# Mutating a minibinder against 8-oxo-dGTP diphosphatase

The target is 8-oxo-dGTP diphosphatase from Deinococcus.

Target sequence: MRIVVAGILEREGPGGVRQVLVGARSSPAWAAGLWEFPGGKVEDGETPGEALAREWREELGAEVEAGGEVYRRELDTPVGPFLLVALRVRLLAEEPRPLEHRALAWVAPADLTRLKLLPSNVPIASVLNEEP

Starting binder sequence: MAKISDEFKIPRSGGNDYRLREIARNILKILGDLLKKVPDEPDLKRDFEELKERAKRKNPDDLEEILDELREFAEYIAVLIEMLEEERRERERR

The predicted pose of the binder on its target:
């Protein structure tokens, strides 16, 4: 089973508006310019939380702790099933920086539909937008 | 069959690369079929051909990385097809 994790980091923006962190992919070519919740593949011997912490350190230079699950979906594909898991993260140290992304943005959930999101991430944005 | 001891004794080189290349070839075939189901997009076709060229190189130092990219591309196209089909069904329902 191929497992991919995505991290949801929230902050309080201007006027008390909740914002979440998204990044524009720089690679590979077919994904360049698409926005995503940063994350990556869970490797052998890792928990989803460990994979998320590793990916955020590598991609964003940030130390995070994984928390509660926001979304999960298993999709059967011609190359096999994959599981997407979105987890909340708490920032422990180091503000996120775009070490691998083309850009980072803090976006209110209601505005996520204005971005061209990686297709697998669109339902995550919907879930976040429906939260109180 | 001795599952643990035989696996640990298997040589790491040569055979593993051959199996990974066979997997890559199969994913490339699947990708080719999937791309027929999406609208004609020159950028996706170009990206597919570039991945295919990388996967077929004789010195695949990064073959496992290429396989991960192939799987991710296939997953992306599969999700895109699902989205397009859902949009079609919604239009037909109206």
């Amino acid at each position: 089973m191929r497992i991919v994790v995505a991290g949801i980091l929230e902050r309080e923006g201007p006027g008390g508006v909740r914002q979440v962190l998204v990044g524009a992919r720089s690679s590979p070519a077919w994904a360049a310019g698409l926005w995503e919740f940063p994350g990556g593949k869970v490797e052998d011997g890792e928990t989803p939380g460990e994979a998320l912490a590793r990916e955020w350190r590598e991609e964003l230079g940030a130390e995070v702790e994984a928390g509660g699950e926001v979304y999960r979906r298993e999709l059967d594909t011609p190359v096999g099933p994959f599981l997407l898991v979105a987890l909340r993260v708490r920032l422990l140290a180091e503000e996120p920086r775009p070490l691998e992304h083309r850009a980072l943005a803090w976006v209110a959930p209601a505005d996520l539909t204005r971005l061209k999101l990686l297709p697998s991430n669109v339902p995550i944005a919907s879930v976040l937008n429906e939260e109180p | 069959m001795a599952k643990i001891s035989d696996e640990f004794k298997i040589p790491r080189s040569g055979g593993n690369d051959y199996r990974l290349r066979e997997i890559a070839r199969n994913i490339l075939k699947i990708l080719g079929d999937l791309l027929k189901k999406v609208p004609d997009e020159p950028d996706l076709k170009r990206d597919f051909e570039e991945l295919k060229e990388r996967a077929k190189r004789k010195n695949p130092d990064d073959l496992e990385e290429i396989l991960d990219e192939l799987r991710e591309f296939a997953e992306y196209i599969a999700v895109l097809i699902e989205m397009l089909e859902e949009e079609r069904r919604e239009r037909e329902r109206r």

All structures here are predicted, and every change in binding is a computational assessment of those structures rather than a measurement.

## 1. Asp47Met+Glu82Asp

With Asp47Met+Glu82Asp in the binder, the modelled interface is essentially unchanged, so the starting design remains the running best. Met47 still lies against target Ala29 and Trp30, but lacks aspartate's hydrogen bond to the Trp30 backbone. The shorter Asp82 keeps the salt bridge to target Arg73 and also meets target Leu75. Binder Glu72 switches its salt bridge from target Arg25 to Arg2.

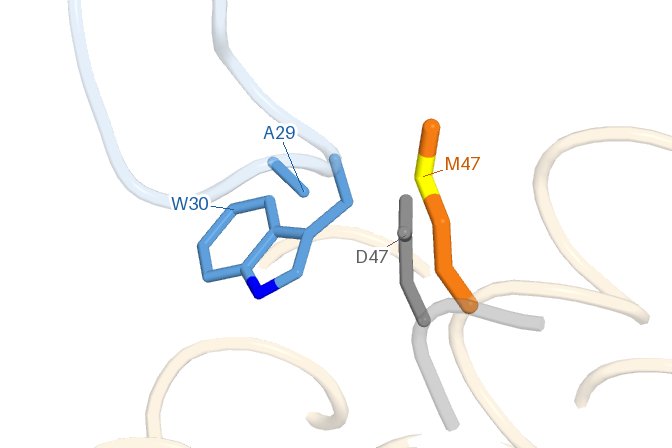
Asp47Met beside target Ala29 and Trp30, with the old side chain gray, the new one orange and target residues blue. Each close-up shows one of several predicted models, with close polar atoms joined by dashes; only those that persist from model to model count as bonds in the text.

## 2. Asp47Glu

Asp47Glu makes no appreciable difference to the modelled interface and is set aside. The longer acid also keeps contact with target Ala29 and Trp30 while giving up the backbone hydrogen bond, which suggests that this bond contributes little.

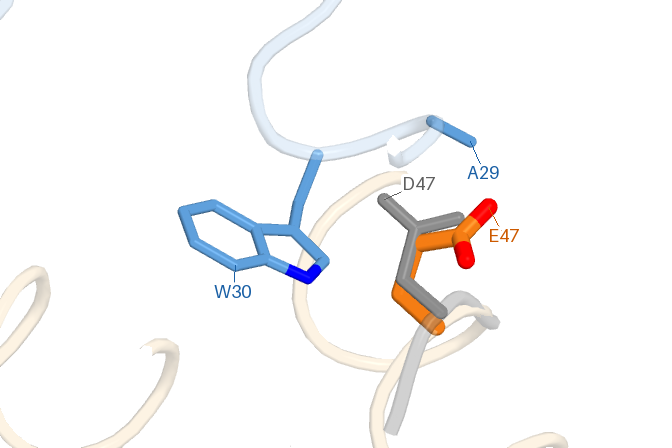
Asp47Glu with target Ala29 and Trp30.

## 3. Leu34Tyr+Glu82Trp

Under Leu34Tyr+Glu82Trp, the modelled interface deteriorates. Binder Tyr34 rests on target Pro78, as leucine does. Trp82 spreads across target Arg73, Leu75 and Pro123, but its neutral ring cannot reproduce glutamate's salt bridge to Arg73. Losing that charge pair may be the cost, although the tyrosine could also be responsible.

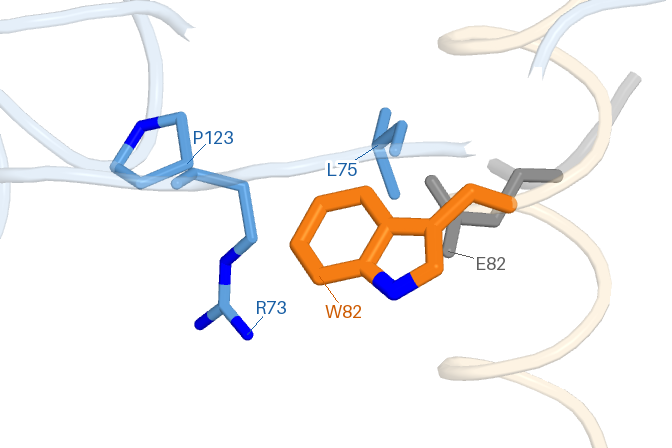
Glu82Trp among target Arg73, Leu75 and Pro123.

## 4. Asp47His+Glu75Val

Asp47His+Glu75Val improves the modelled interface, and this variant becomes the running best. His47 stays against target Ala29 and Trp30 without the backbone hydrogen bond. Val75 gives up glutamate's salt bridge to target Arg2 but retains contact with target Phe82, a natural partner for a nonpolar side chain.

Elsewhere, binder Asp68 picks up the salt bridge to Arg2, and binder Glu69 settles against Trp30 and hydrogen-bonds to it. The gain could come from either mutation, directly or through these neighbours.

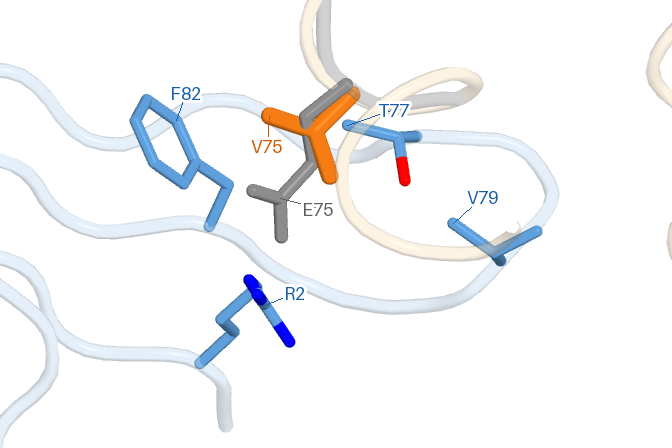
Glu75Val with target Arg2, Thr77, Val79 and Phe82.

## 5. Asp68Glu+Val75Asn

When Asp68Glu+Val75Asn is added to the new running best, the modelled interface deteriorates. Glu68 preserves the salt bridges to target Arg2 and Lys41. Asn75 still touches target Phe82 and adds a hydrogen bond to target Thr77. That bond may not repay the cost of stripping water from an amide beside an aromatic ring, though an effect of the longer Glu68 cannot be excluded.

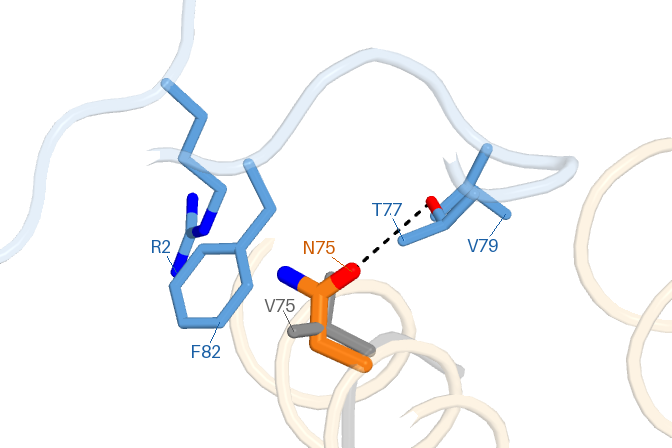
Val75Asn with target Arg2, Thr77, Val79 and Phe82.

## 6. Tyr76Met

The single mutation Tyr76Met makes the modelled interface deteriorate sharply. Binder Tyr76 spans target Trp30, Leu34, Leu118 and Pro119; methionine keeps most of these and reaches Ser120, but misses Leu34. Binder Glu69 also loses its hold on Trp30, and His47 parts from target Ala29. New contacts from binder Ile4 and Phe8 to target Val79 do not compensate. The broad, rigid ring probably fills this hydrophobic patch in a way a flexible chain cannot.

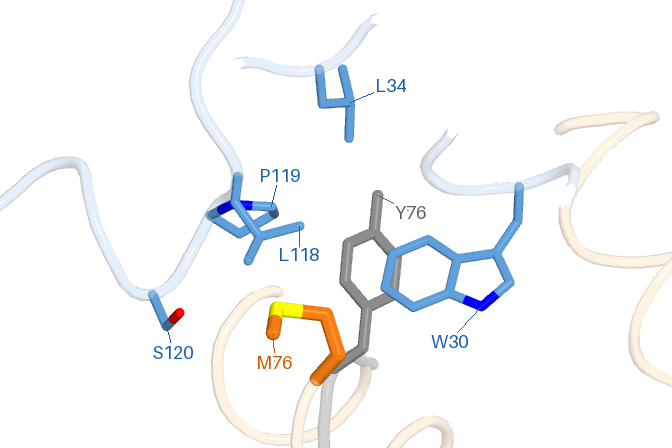
Tyr76Met amid target Trp30, Leu34, Leu118, Pro119 and Ser120.

## 7. Glu72Leu+Leu80Glu

With Glu72Leu+Leu80Glu, the modelled interface deteriorates severely. The binder cannot be placed reliably, so only the old contacts offer clues. Glu72 pairs with target Arg25 and leans on target Trp30, while Leu80 meets target Pro119. Removing a matched charge and putting a new one beside a nonpolar ring could both be harmful.

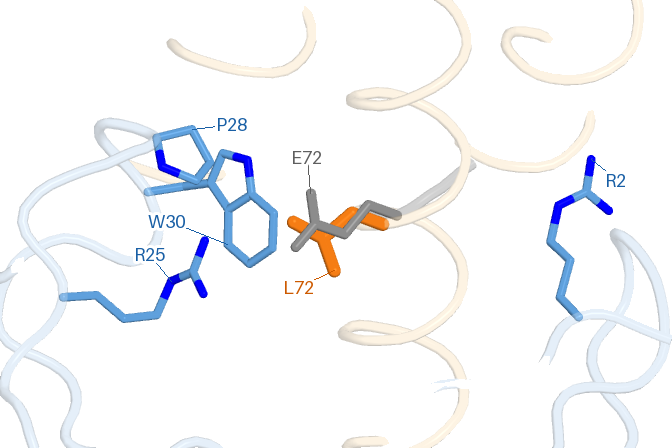
Glu72Leu with target Arg2, Arg25, Pro28 and Trp30.

## 8. His47Phe+Met83Phe

His47Phe+Met83Phe causes the modelled interface to deteriorate. Phe47 keeps histidine's contacts with target Ala29 and Trp30. Met83 fits against target Pro119 and Val122, whereas Phe83 only grazes Val122. A flexible chain may follow this surface better than a rigid ring, though the variant does not separate the two mutations.

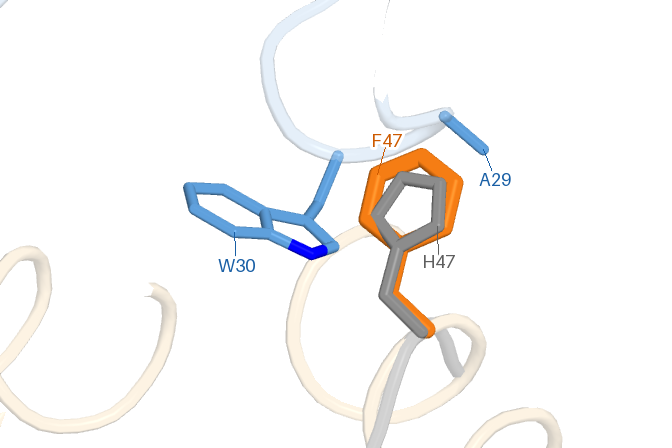
His47Phe beside target Ala29 and Trp30.

## 9. Glu72Asp+Phe73Asp

After Glu72Asp+Phe73Asp, the modelled interface deteriorates greatly, and the binder's position is too uncertain to read new contacts. In the running best, both residues lie against target Trp30, and Glu72 forms a salt bridge with target Arg25. Asp72 may be too short for that job, while Asp73 replaces an aromatic partner for the tryptophan with a small charged group.

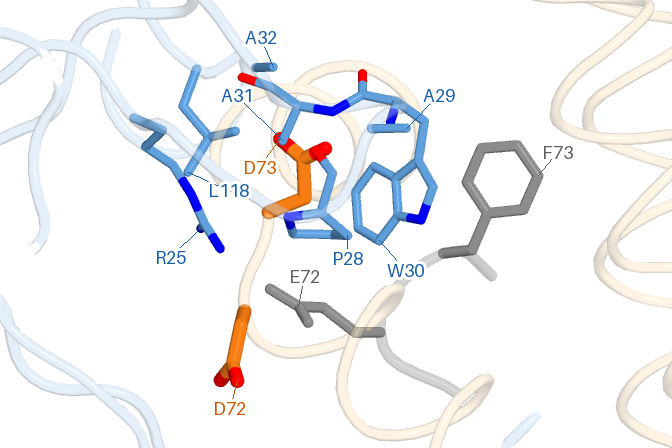
Glu72Asp+Phe73Asp laid onto the earlier design's pose, with target residues including Arg25, Trp30 and Leu118.

## 10. Ala78Val

With Ala78Val alone, the modelled interface improves, and Val78 joins His47 and Val75 in the running best. Alanine sits against target Thr77, whereas valine lightly brushes target Leu75, Thr77 and Pro78. Binder Leu34 loses its contact with Pro78. The branched side chain may fill a shallow space, but such faint contacts do not clearly explain the gain.

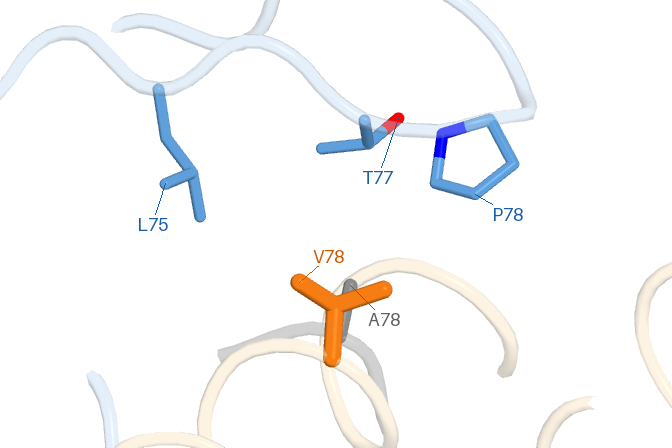
Ala78Val near target Leu75, Thr77 and Pro78.

## 11. Lys3Thr

Lys3Thr leaves the modelled interface much as it is and is not carried forward. The position lies in a binder loop, where neither side chain makes lasting contact with the target.

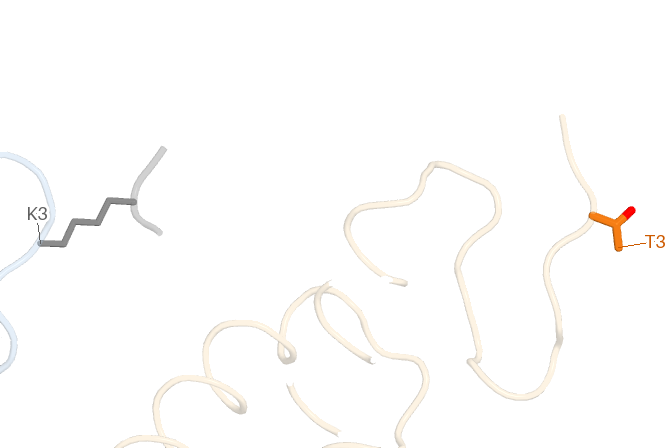
Lys3Thr, with the old binder laid onto the new pose and no target residue close enough to draw.

## 12. Asp33Asn

Asp33Asn has little effect on the modelled interface, so the running best stands. Neither residue engages the target consistently from this spot on the binder's first helix, which probably explains why the charge is dispensable.

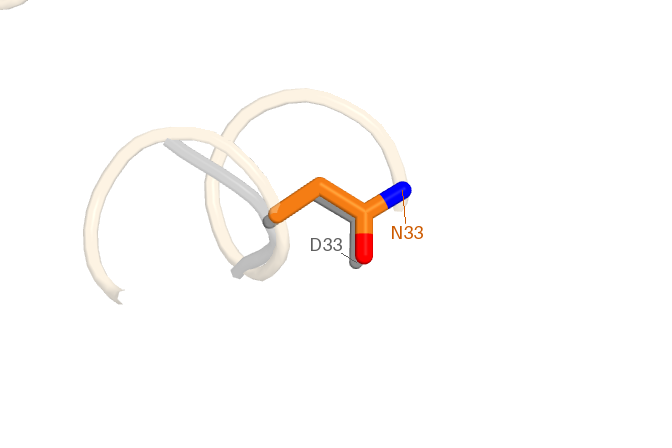
Asp33Asn, with no target residue near enough to show.

## 13. Glu69Lys+Glu72Phe

Glu69Lys+Glu72Phe brings a steep deterioration of the modelled interface. Glu69 touches target Pro28 and Trp30 and hydrogen-bonds to the latter; lysine keeps none of this. Phe72 contacts target Arg25, Pro28, Trp30 and Leu118, but forfeits the salt bridge to Arg25. Wider packing apparently cannot make up for the polar interactions of the two glutamates.

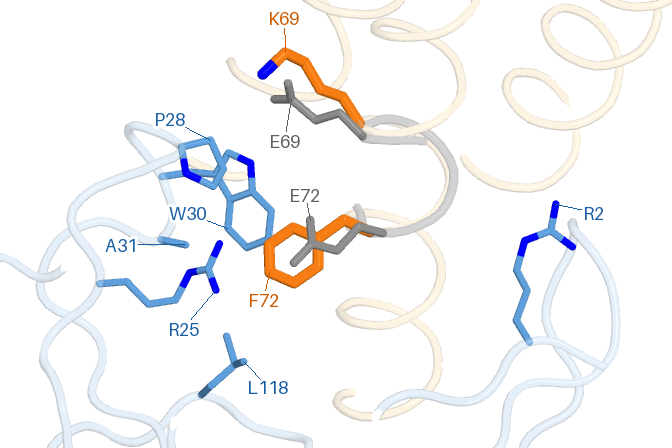
Glu69Lys+Glu72Phe with target residues including Arg25, Pro28, Trp30 and Leu118.

## 14. His47Thr+Glu69Ser

With His47Thr+Glu69Ser, the modelled interface deteriorates heavily. Thr47 retains target Trp30 but loses target Ala29, and the short Ser69 loses glutamate's contacts with target Pro28 and Trp30, hydrogen bond included. Both variants that replace Glu69 fare badly, which points to its importance, although neither changes it alone.

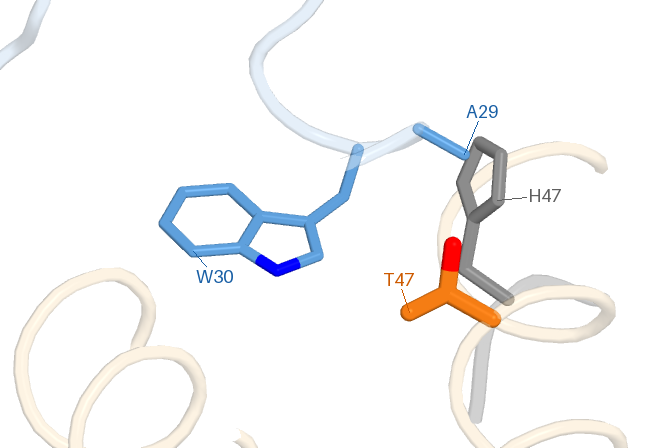
His47Thr beside target Ala29 and Trp30.

## 15. Lys3Ala+Leu51Phe

On introducing Lys3Ala+Leu51Phe, the modelled interface deteriorates. Binder position 3 again has no stable partner, making position 51 the likelier cause. Leu51 only skims target Trp30, while Phe51 presses against it, and binder Glu69 loses both its packing and its hydrogen bond there. The larger ring seems to gain its contact at the expense of a more useful one.

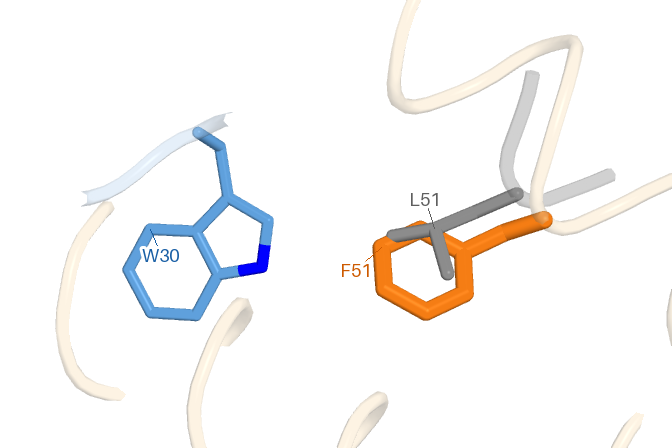
Leu51Phe next to target Trp30.

## 16. Ile30Val

With Ile30Val, the modelled interface holds steady, and the running best keeps isoleucine. Valine is one carbon smaller yet still reaches target Pro78 and Val79, so either branched nonpolar residue appears adequate.

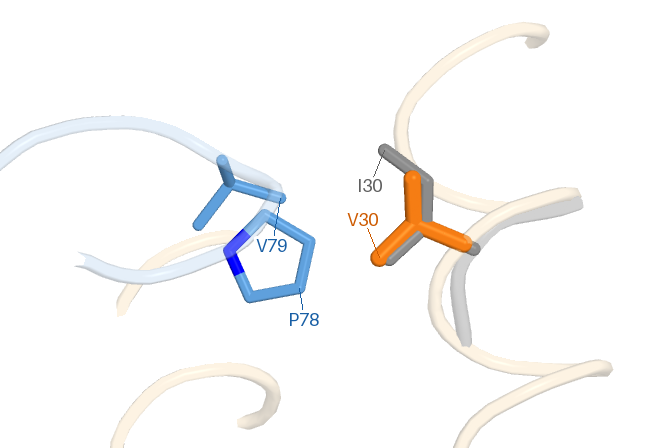
Ile30Val against target Pro78 and Val79.

## 17. Phe73Val

Phe73Val makes the modelled interface deteriorate. Valine still meets target Trp30, but the binder shifts. Its Asp43 and Leu44 now touch Trp30, and its Leu31 reaches target Pro78. Meanwhile binder Ile30, His47 and Glu69 lose target Val79, Ala29 and Pro28, respectively. The bulk of phenylalanine probably helps set how the binder sits around the tryptophan.

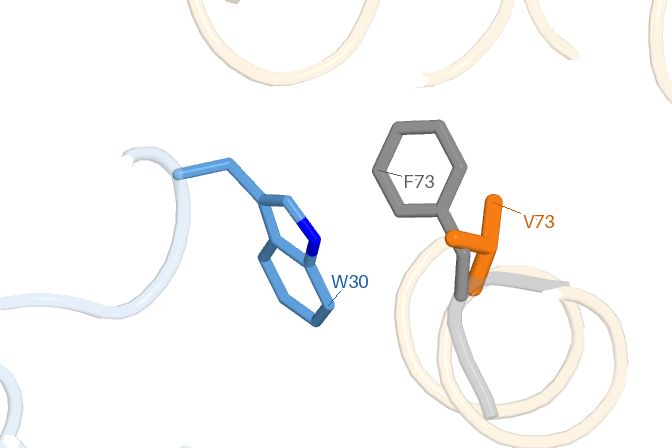
Phe73Val next to target Trp30.

## 18. Leu51Lys+Ala74Ser

Under Leu51Lys+Ala74Ser, the modelled interface deteriorates sharply. Lys51 loses leucine's slight contact with target Trp30, and Ser74 trades alanine's packing against target Val79 for a hydrogen bond to target Thr77. The binder moves, separating its Ile30, His47 and Tyr76 from target Val79, Trp30 and Leu118, respectively. Added polarity at either nonpolar site could be the cause.

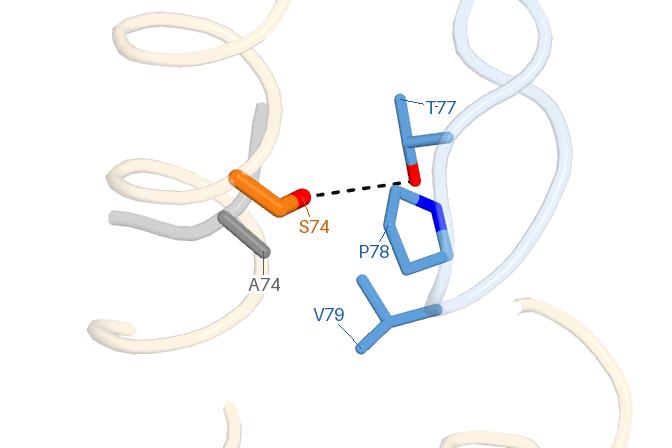
Ala74Ser with target Thr77, Pro78 and Val79.

## What this target wants from a binder

The overall best is variant 10, which carries Asp47His+Glu75Val+Ala78Val. Its modelled interface improves on the starting design's and is predicted with confidence.

Final binder sequence: MAKISDEFKIPRSGGNDYRLREIARNILKILGDLLKKVPDEPDLKRHFEELKERAKRKNPDDLEEILDELREFAVYIVVLIEMLEEERRERERR

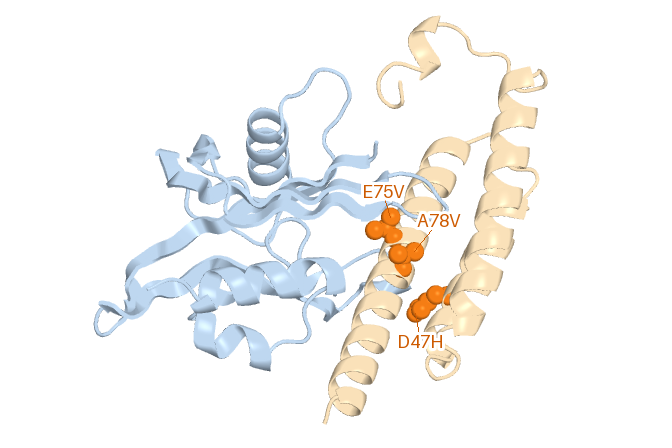
The final complex, with the target pale blue, the binder pale orange and the side chains changed by Asp47His+Glu75Val+Ala78Val as orange spheres.

The predictions favor a binder whose third helix carries most of the interface and helps surround target Trp30. The clearest evidence supports aromatic rings at binder positions 73 and 76, since replacing either alone is costly. From the second helix, His47 also meets Trp30, though its individual benefit is untested.

They also favor keeping the binder's acids beside their partners: Asp68 with target Arg2 and Lys41, Glu72 with target Arg25, Glu82 with target Arg73, and Glu69 hydrogen-bonded to target Trp30. This evidence comes from paired mutations, so it is less certain for any one position.

Along the target stretch from Leu75 to Phe82, the preferred binder residues are small or branched and nonpolar: Ala74, Val75, Val78, and isoleucine or valine at position 30. Binder Ile27 adds a contact there, while binder Val79 and Met83 cover target Pro119.

The predictions argue against stripping away the paired acids, putting polar groups at nonpolar contacts, or adding bulky rings at binder positions 51, 72, 82 and 83, although all of these changes come with a second mutation. An extra contact or hydrogen bond is not enough to improve predicted binding when it disturbs the fit around target Trp30.